# Design review: a minibinder against an Epilithonimonas DUF4269 protein

The target is a DUF4269 domain-containing protein from Epilithonimonas.

Target sequence: MNFLNLEYLKNGSEVQKRIFQVLENHQIFQKLKTYNPILAGTFPIEINIEGSDLDIILETDDFEILKKLLIIEFQDQEQFSINLIEINDVESLVCKFQLEEFLVELFAQDRPTHLQNAYLHMIKEFEILEREGDEFRRKIIELKEQGFKTEPAFAKLLGLSGDPHVELLKY

Starting binder sequence: QKEIEKKLAELEKKLEKYIEKNPKEFLQFSEGSFLAFAHKFAKEQGFSKSFIRAIPDDKFDKKLIAFDLEMKEIIKSQ

A model of the two together, with the target as the first chain:
């Protein structure tokens, strides 16, 4: 499965086809092309629940220019917000807005998108879902509906101790 | 000051030549994505980060550049 582009959405689930349509209609990946966008999170690997966000990760070495682009392109969208934050001493940008029925979250760091934690976790989680099968998938979704975040839910079912975000990548 | 104006003119010529060779790509940019592309393009052409950040955003304005290209076409057709 190639998650580095959106082609897999075209022939995916009904919600995945809808996501492809929404992202193409608004030219989201085209507008963000300079920043090597990847769709990450739960929709690509089909463990989304009610209220799941569209998570798009970006690579930038210039947060000021990215911020200008995001304001120019998206400031008129409902619930638009943009924040420069620091996560574990790593400068990050978080931008959120409503796009049709989806809440979009853009997350940018000065790292290649295929090396960001969101991508690495998604790939590991996909590999586990393919190996374990449909019953495991249902249990992950059930835990998430009870309020577990994704990585803690995987750690619980796999019997991993410690920080789920660290231990899951080792698995 | 004179050095900055010479560098800006050099960058503008390089960007214009790129656009003339890639008209379909230029048309596909939005205003924001062109701004981001132009900054990346200038960096790839060897201009320093400090110089690029000092350039007014209107020098990378897609609408103004598109208008200038249309004017050249009108003049050429006369």
């Amino acid at each position: 499965m190639n998650f580095l582009n959106l082609e897999y959405l075209k022939n995916g689930s009904e919600v995945q086809k809808r996501i492809f349509q929404v992202l193409e209609n608004h030219q989201i990946f085209q507008k963000l092309k300079t920043y090597n966008p990847i769709l990450a999170g739960t929709f690509p690997i089909e463990i989304n629940i009610e209220g799941s966000d569209l998570d798009i990760i970006l690579e930038t070495d210039d947060f000021e220019i990215l911020k200008k682009l995001l304001i120019i392109e998206f400031q008129d969208q409902e619930q638009f917000s943009i924040n420069l934050i620091e996560i574990n001493d790593v400068e990050s940008l978080v931008c959120k807005f409503q796009l049709e029925e989806f809440l979009v979250e853009l997350f940018a760091q000065d790292r290649p998108t295929h090396l960001q934690n969101a991508y690495l976790h998604m790939i590991k989680e996909f590999e586990i879902l393919e190996r374990e099968g449909d019953e495991f998938r249902r249990k992950i979704i059930e835990l998430k509906e009870q309020g577990f975040k994704t990585e803690p839910a995987f750690a619980k079912l796999l019997g991993l101790s410690g920080d789920p975000h660290v231990e899951l990548l080792k698995y | 000051q004179k050095e900055i104006e010479k560098k800006l003119a050099e960058l503008e010529k390089k960007l214009e030549k790129y656009i003339e060779k890639n008209p379909k790509e230029f048309l596909q940019f939005s205003e924001g994505s062109f701004l981001a592309f132009a900054h990346k393009f200038a960096k790839e052409q060897g201009f320093s980060k400090s110089f690029i950040r000092a350039i007014p955003d209107d020098k990378f304005d897609k609408k103004l550049i598109a208008f200038d290209l249309e004017m050249k076409e009108i003049i050429k057709s006369q």

All structures here are predicted, and every effect on binding is computed from them rather than measured.

## 1. E31D and P56K

With E31D and P56K, affinity for the target will probably increase. Binder Pro56, in helix 4, has no lasting contact, whereas Lys56 forms a salt bridge with target Asp62, lies against target Ile65 and makes a backbone hydrogen bond with target Lys68. That target lysine trades binder Asp57 for salt bridges with binder Asp58 and Asp61, while binder Ala36 loses touch with target Thr34.

Binder residue 31 only grazes target Ile72 and Glu73 in either form, so Lys56 is the likelier contributor, though neither mutation is isolated. This variant becomes the parent, the design on which further mutations are made.

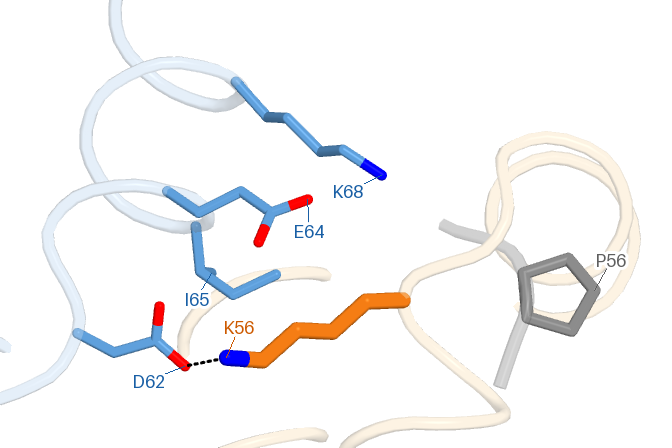
P56K with target Asp62, Glu64, Ile65 and Lys68, the old binder overlaid on the new pose (old side chain gray, new orange, target residues blue). The close-ups each come from a single predicted structure, whose polar contacts are dashed; the text goes by what most predictions agree on, which may be fewer bonds.

## 2. K56F

After K56F, predicted affinity is much lower. Phenylalanine cannot replace the lysine's salt bridge with target Asp62, and the binder can no longer be placed reliably. The parent keeps Lys56.

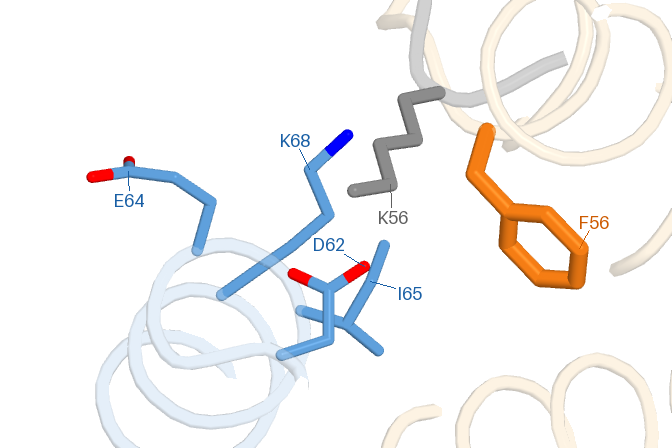
K56F with target Asp62, Glu64, Ile65 and Lys68.

## 3. K56Y

K56Y is predicted to weaken binding greatly. Tyrosine adds a hydroxyl to the ring but no charge, and the binding mode is again uncertain. Both aromatic results suggest that the site beside target Asp62 and Glu64 prefers a flexible, positive side chain. The parent stands.

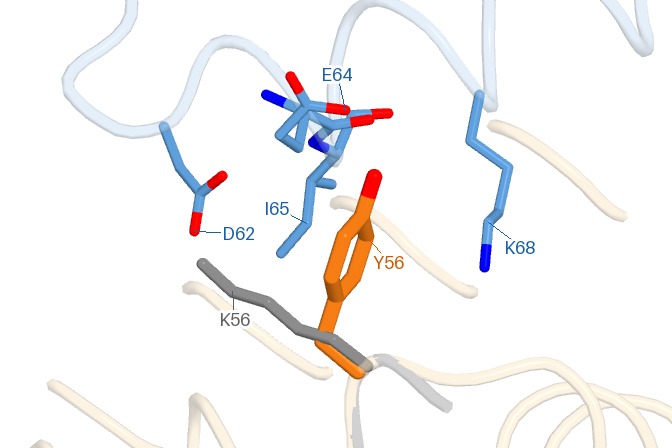
K56Y with target Asp62, Glu64, Ile65 and Lys68.

## 4. H39Y

With H39Y, affinity will probably fall sharply. In the parent, His39 of helix 3 rests against target Ile65. The larger ring may suit this spot less well, but there is no dependable model of the complex to confirm it. His39 stays.

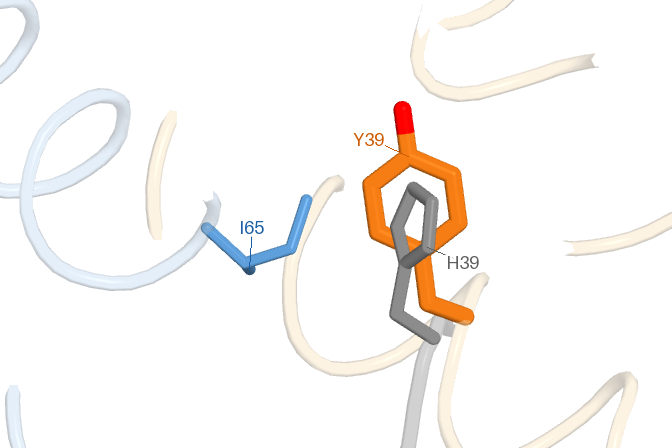
H39Y with target Ile65.

## 5. E25D and H39D

After E25D and H39D, computed affinity is far lower. In the parent, Glu25 forms a salt bridge with target Lys33 and His39 meets target Ile65; the variant has no well-defined placement. Aspartate shortens the reach at 25 and offers a charge to a hydrophobic partner at 39, so either could be responsible. Both are dropped.

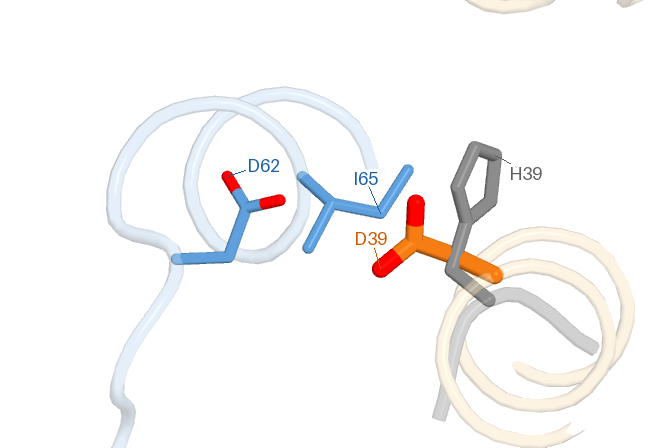
H39D with target Asp62 and Ile65.

## 6. E12L

E12L improves predicted binding. Neither side chain at this position in binder helix 1 holds a contact with the target, so the interface does not explain the gain. Leucine favors helices and may steady the binder's own fold. Leu12 joins the parent.

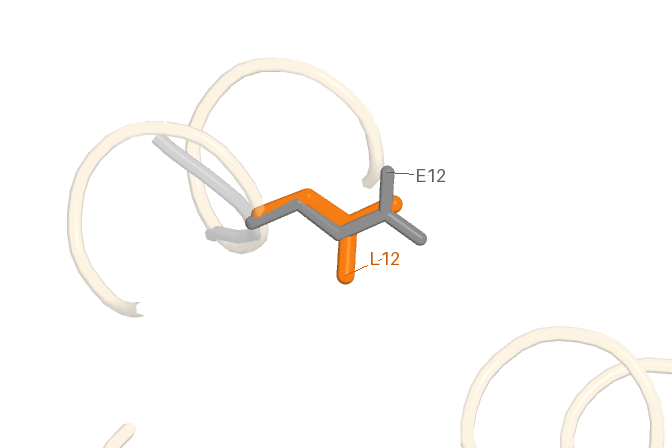
E12L, with no target residue near enough to draw.

## 7. Q28L and F60Y

With Q28L and F60Y, affinity is expected to drop steeply. Binder Leu28 reaches target Gln30, a contact Gln28 lacks, while binder residue 60 stays off the target as either aromatic. These contacts do not account for the loss. The added hydroxyl might disturb packing inside the binder, but it is not tested alone. The parent is unchanged.

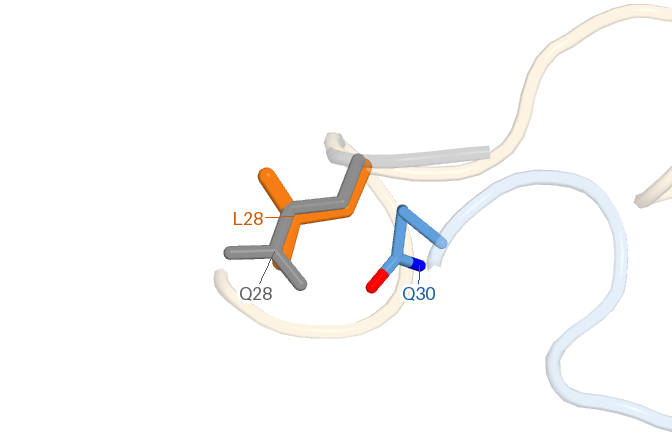
Q28L with target Gln30.

## 8. L35Q

After L35Q, modelled affinity is much lower. Binder Leu35 lies against target Lys68, whose long hydrocarbon stem can accept hydrophobic packing. Polar glutamine is probably a poorer partner for it, and no convincing bound arrangement emerges. Leu35 is retained.

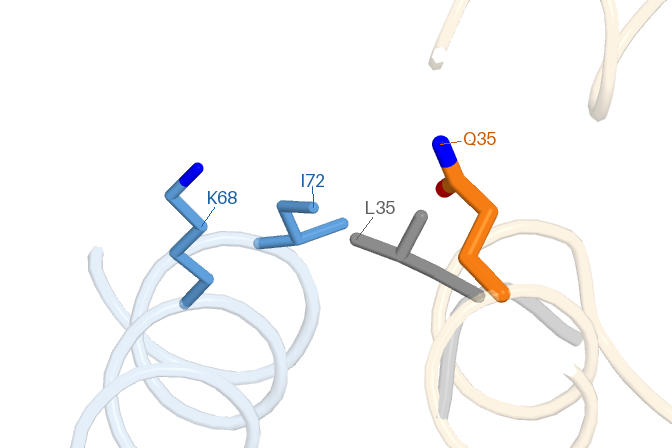
L35Q with target Lys68 and Ile72.

## 9. I4V and Q28L

I4V with Q28L weakens predicted binding. Binder Leu28 again picks up target Gln30, and binder residue 4 has no stable contact before or after. The cause is unclear, but an added contact evidently does not guarantee a better design. The pair is set aside.

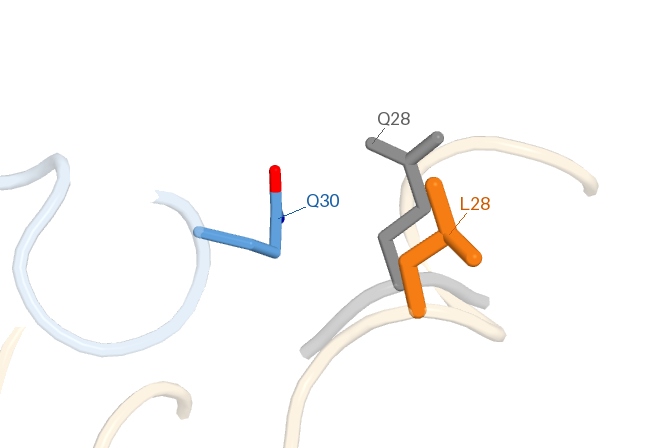
Q28L beside target Gln30.

## 10. D68Y and K76E

With D68Y and K76E, affinity will probably rise. Both sit in binder helix 5, and neither engages the target in its old or new form. Any benefit is presumably indirect, perhaps through helix stability, and cannot be assigned to one mutation. Both enter the parent.

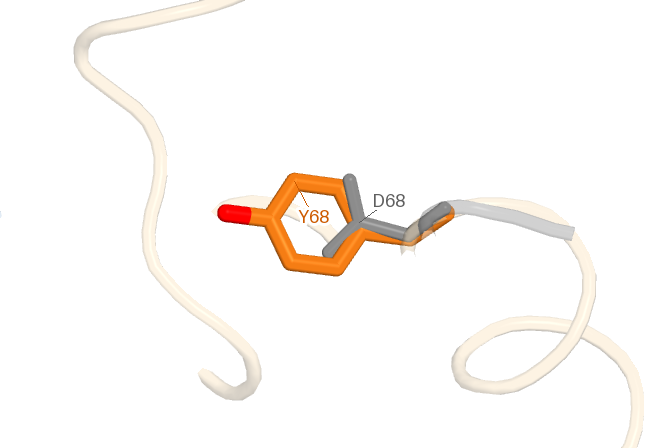
D68Y, with no target residue within drawing range.

## 11. F37I and I65V

After F37I and I65V, expected affinity is far lower. In the parent, binder Phe37 only brushes target Thr34, and binder Ile65 only brushes target Ile72, yet the variant has no trustworthy docked position. Shrinking these hydrophobic side chains may loosen the packing that supports the binding face. Neither is kept.

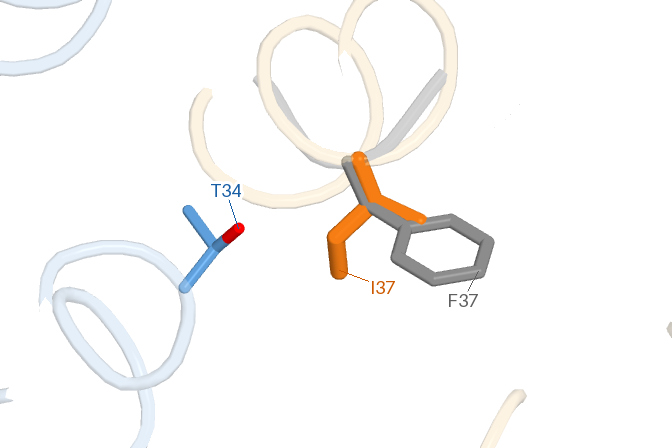
F37I with target Thr34.

## 12. S30N and A36E

S30N and A36E together are predicted to weaken binding severely. In the parent, Ser30 hydrogen-bonds to target Glu73 and Ala36 nestles against target Tyr35. Asparagine could upset that bond, or a long, charged glutamate could crowd the space alanine occupies. The variant's placement is too uncertain to tell, and the parent stands.

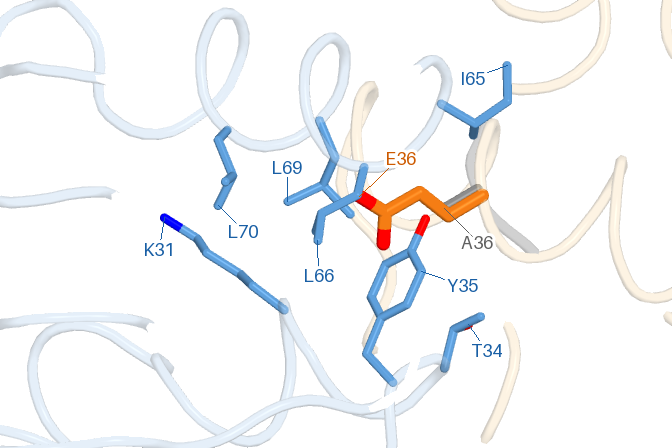
A36E overlaid on the parent's pose, with target Lys31, Thr34, Tyr35, Ile65, Leu66, Leu69 and Leu70.

## 13. Q28L and I52R

With Q28L and I52R, affinity is likely to increase. Neither binder position holds a persistent contact here, before or after, so the interface offers no explanation. Q28L also appears in the losses of steps 7 and 9, which hints that its companion matters, although I52R is not isolated. Both are carried forward.

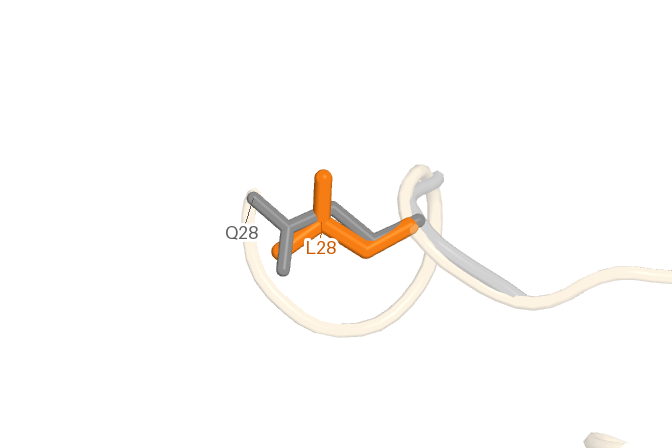
Q28L, with no target residue close enough to show.

## 14. K13E and D61T

After K13E and D61T, predicted affinity is lower. Binder Asp61 leans on target Lys68 and pairs with its charge, whereas Thr61 hardly reaches it. Binder Ala36 regains target Thr34, and binder residue 13 reverses charge without engaging the target. The lost salt bridge is conspicuous, but this pair cannot show that it causes the decline. The parent is retained.

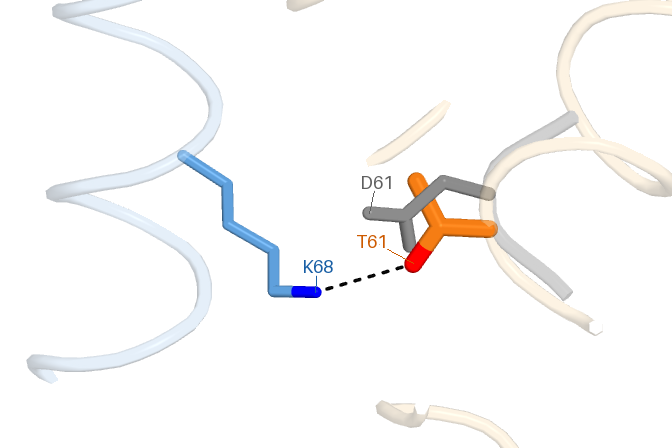
D61T with target Lys68.

## 15. S30T and H39Y

S30T with H39Y greatly weakens modelled binding. Locally, little looks amiss: binder Thr30 keeps the hydrogen bond to target Glu73 and adds contact with target Lys31, and binder Tyr39 still meets target Ile65. However, binder Leu35 and Asp58 both lose hold of target Lys68. Added bulk may shift how the binder sits, which would agree with H39Y alone in step 4. Both mutations are discarded.

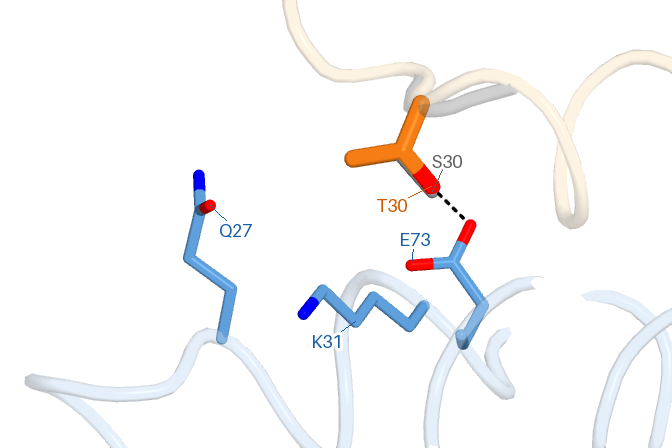
S30T with target Gln27, Lys31 and Glu73.

## 16. K49R

With K49R, affinity will probably decrease. This swap in binder helix 4 preserves the charge, and neither residue has a consistent target partner, leaving the loss unexplained. Lys49 stays.

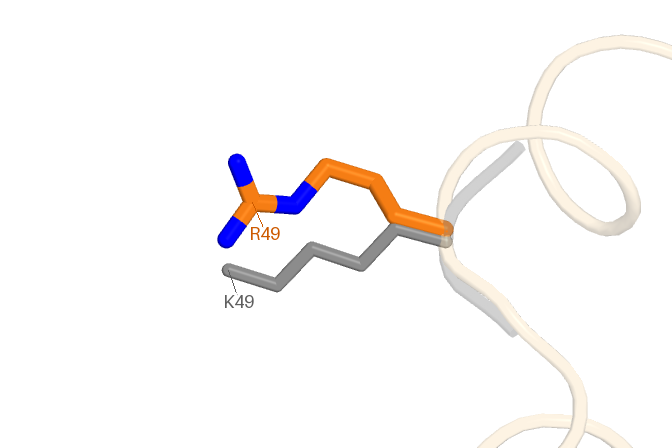
K49R, with no target residue near enough to draw.

## 17. K21E

After K21E, computed affinity is lower. Position 21, in binder helix 1, is outside the interface in both designs. Charge reversal might alter electrostatics within the binder, but the contacts give no answer. The parent keeps Lys21.

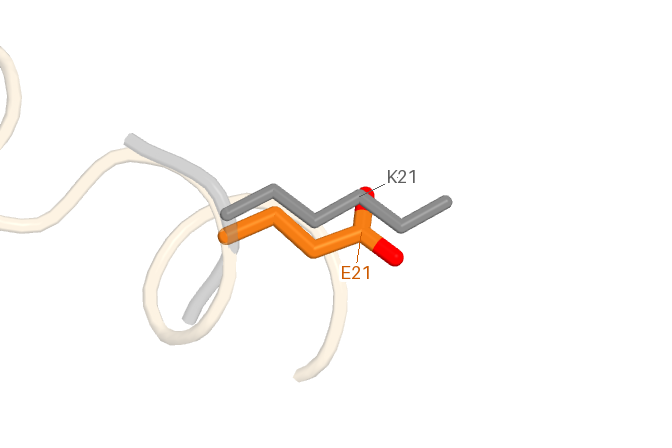
K21E, with no target residue within drawing range.

## 18. D61T and L69R

D61T with L69R improves predicted binding. As in step 14, binder Thr61 gives up the salt bridge and close packing with target Lys68, while binder Ala36 recovers target Thr34. Binder residue 69 has no regular contact as leucine or arginine. The same contact changes thus accompany opposite outcomes, suggesting that the companion mutations make the difference and that binder Asp61 is dispensable. Both mutations are kept.

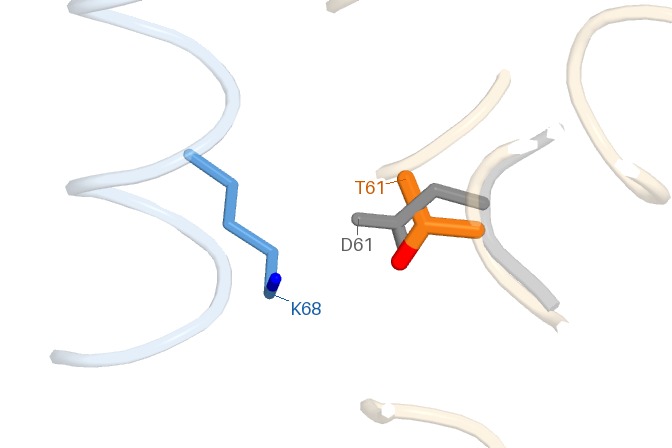
D61T beside target Lys68.

## The resulting design

The best design comes from step 18 and carries E12L, Q28L, E31D, I52R, P56K, D61T, D68Y, L69R and K76E. It is predicted to bind far better than the starting binder, and its interface is modelled with confidence.

Final sequence: QKEIEKKLAELLKKLEKYIEKNPKEFLLFSDGSFLAFAHKFAKEQGFSKSFRRAIKDDKFTKKLIAFYREMKEIIESQ

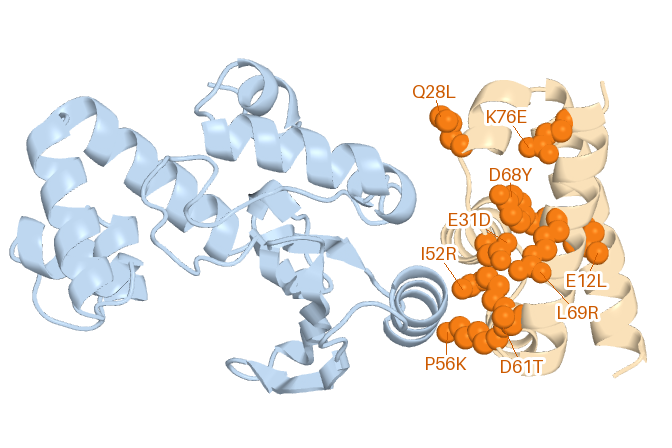
The whole final complex, with the target pale blue, the binder pale orange and side chains that differ from the start as orange spheres.

## What this target wants from a binder

The predictions favor lysine at binder position 56, where it pairs with target Asp62, lies along Glu64 and Ile65, and makes a backbone hydrogen bond with Lys68. Complementary charges accompany it: binder Lys43 pairs with target Asp61, and binder Asp58 with target Lys68, though neither binder residue is varied here.

Binder helix 3 supplies much of the packing. The models favor hydrophobic Leu35 against target Lys68, His39 against target Ile65, and probably a small Ala36 against target Thr34 and Tyr35. Binder Ser30 and the backbone of Gly32 hydrogen-bond to target Glu73. Binder Leu28, Ser33 and Lys40 complete the face against target Gln30, Lys31 and Thr34, respectively.

The predictions disfavor aromatics at binder position 56, tyrosine at 39, glutamine at 35 and, less strongly, K49R and K21E. The pairs E25D/H39D, Q28L/F60Y, F37I/I65V and S30N/A36E are also best avoided, though blame within each is unresolved. Several predicted gains arise at positions with no target contact, so the models favor preserving the central contacts while exploring the surrounding scaffold.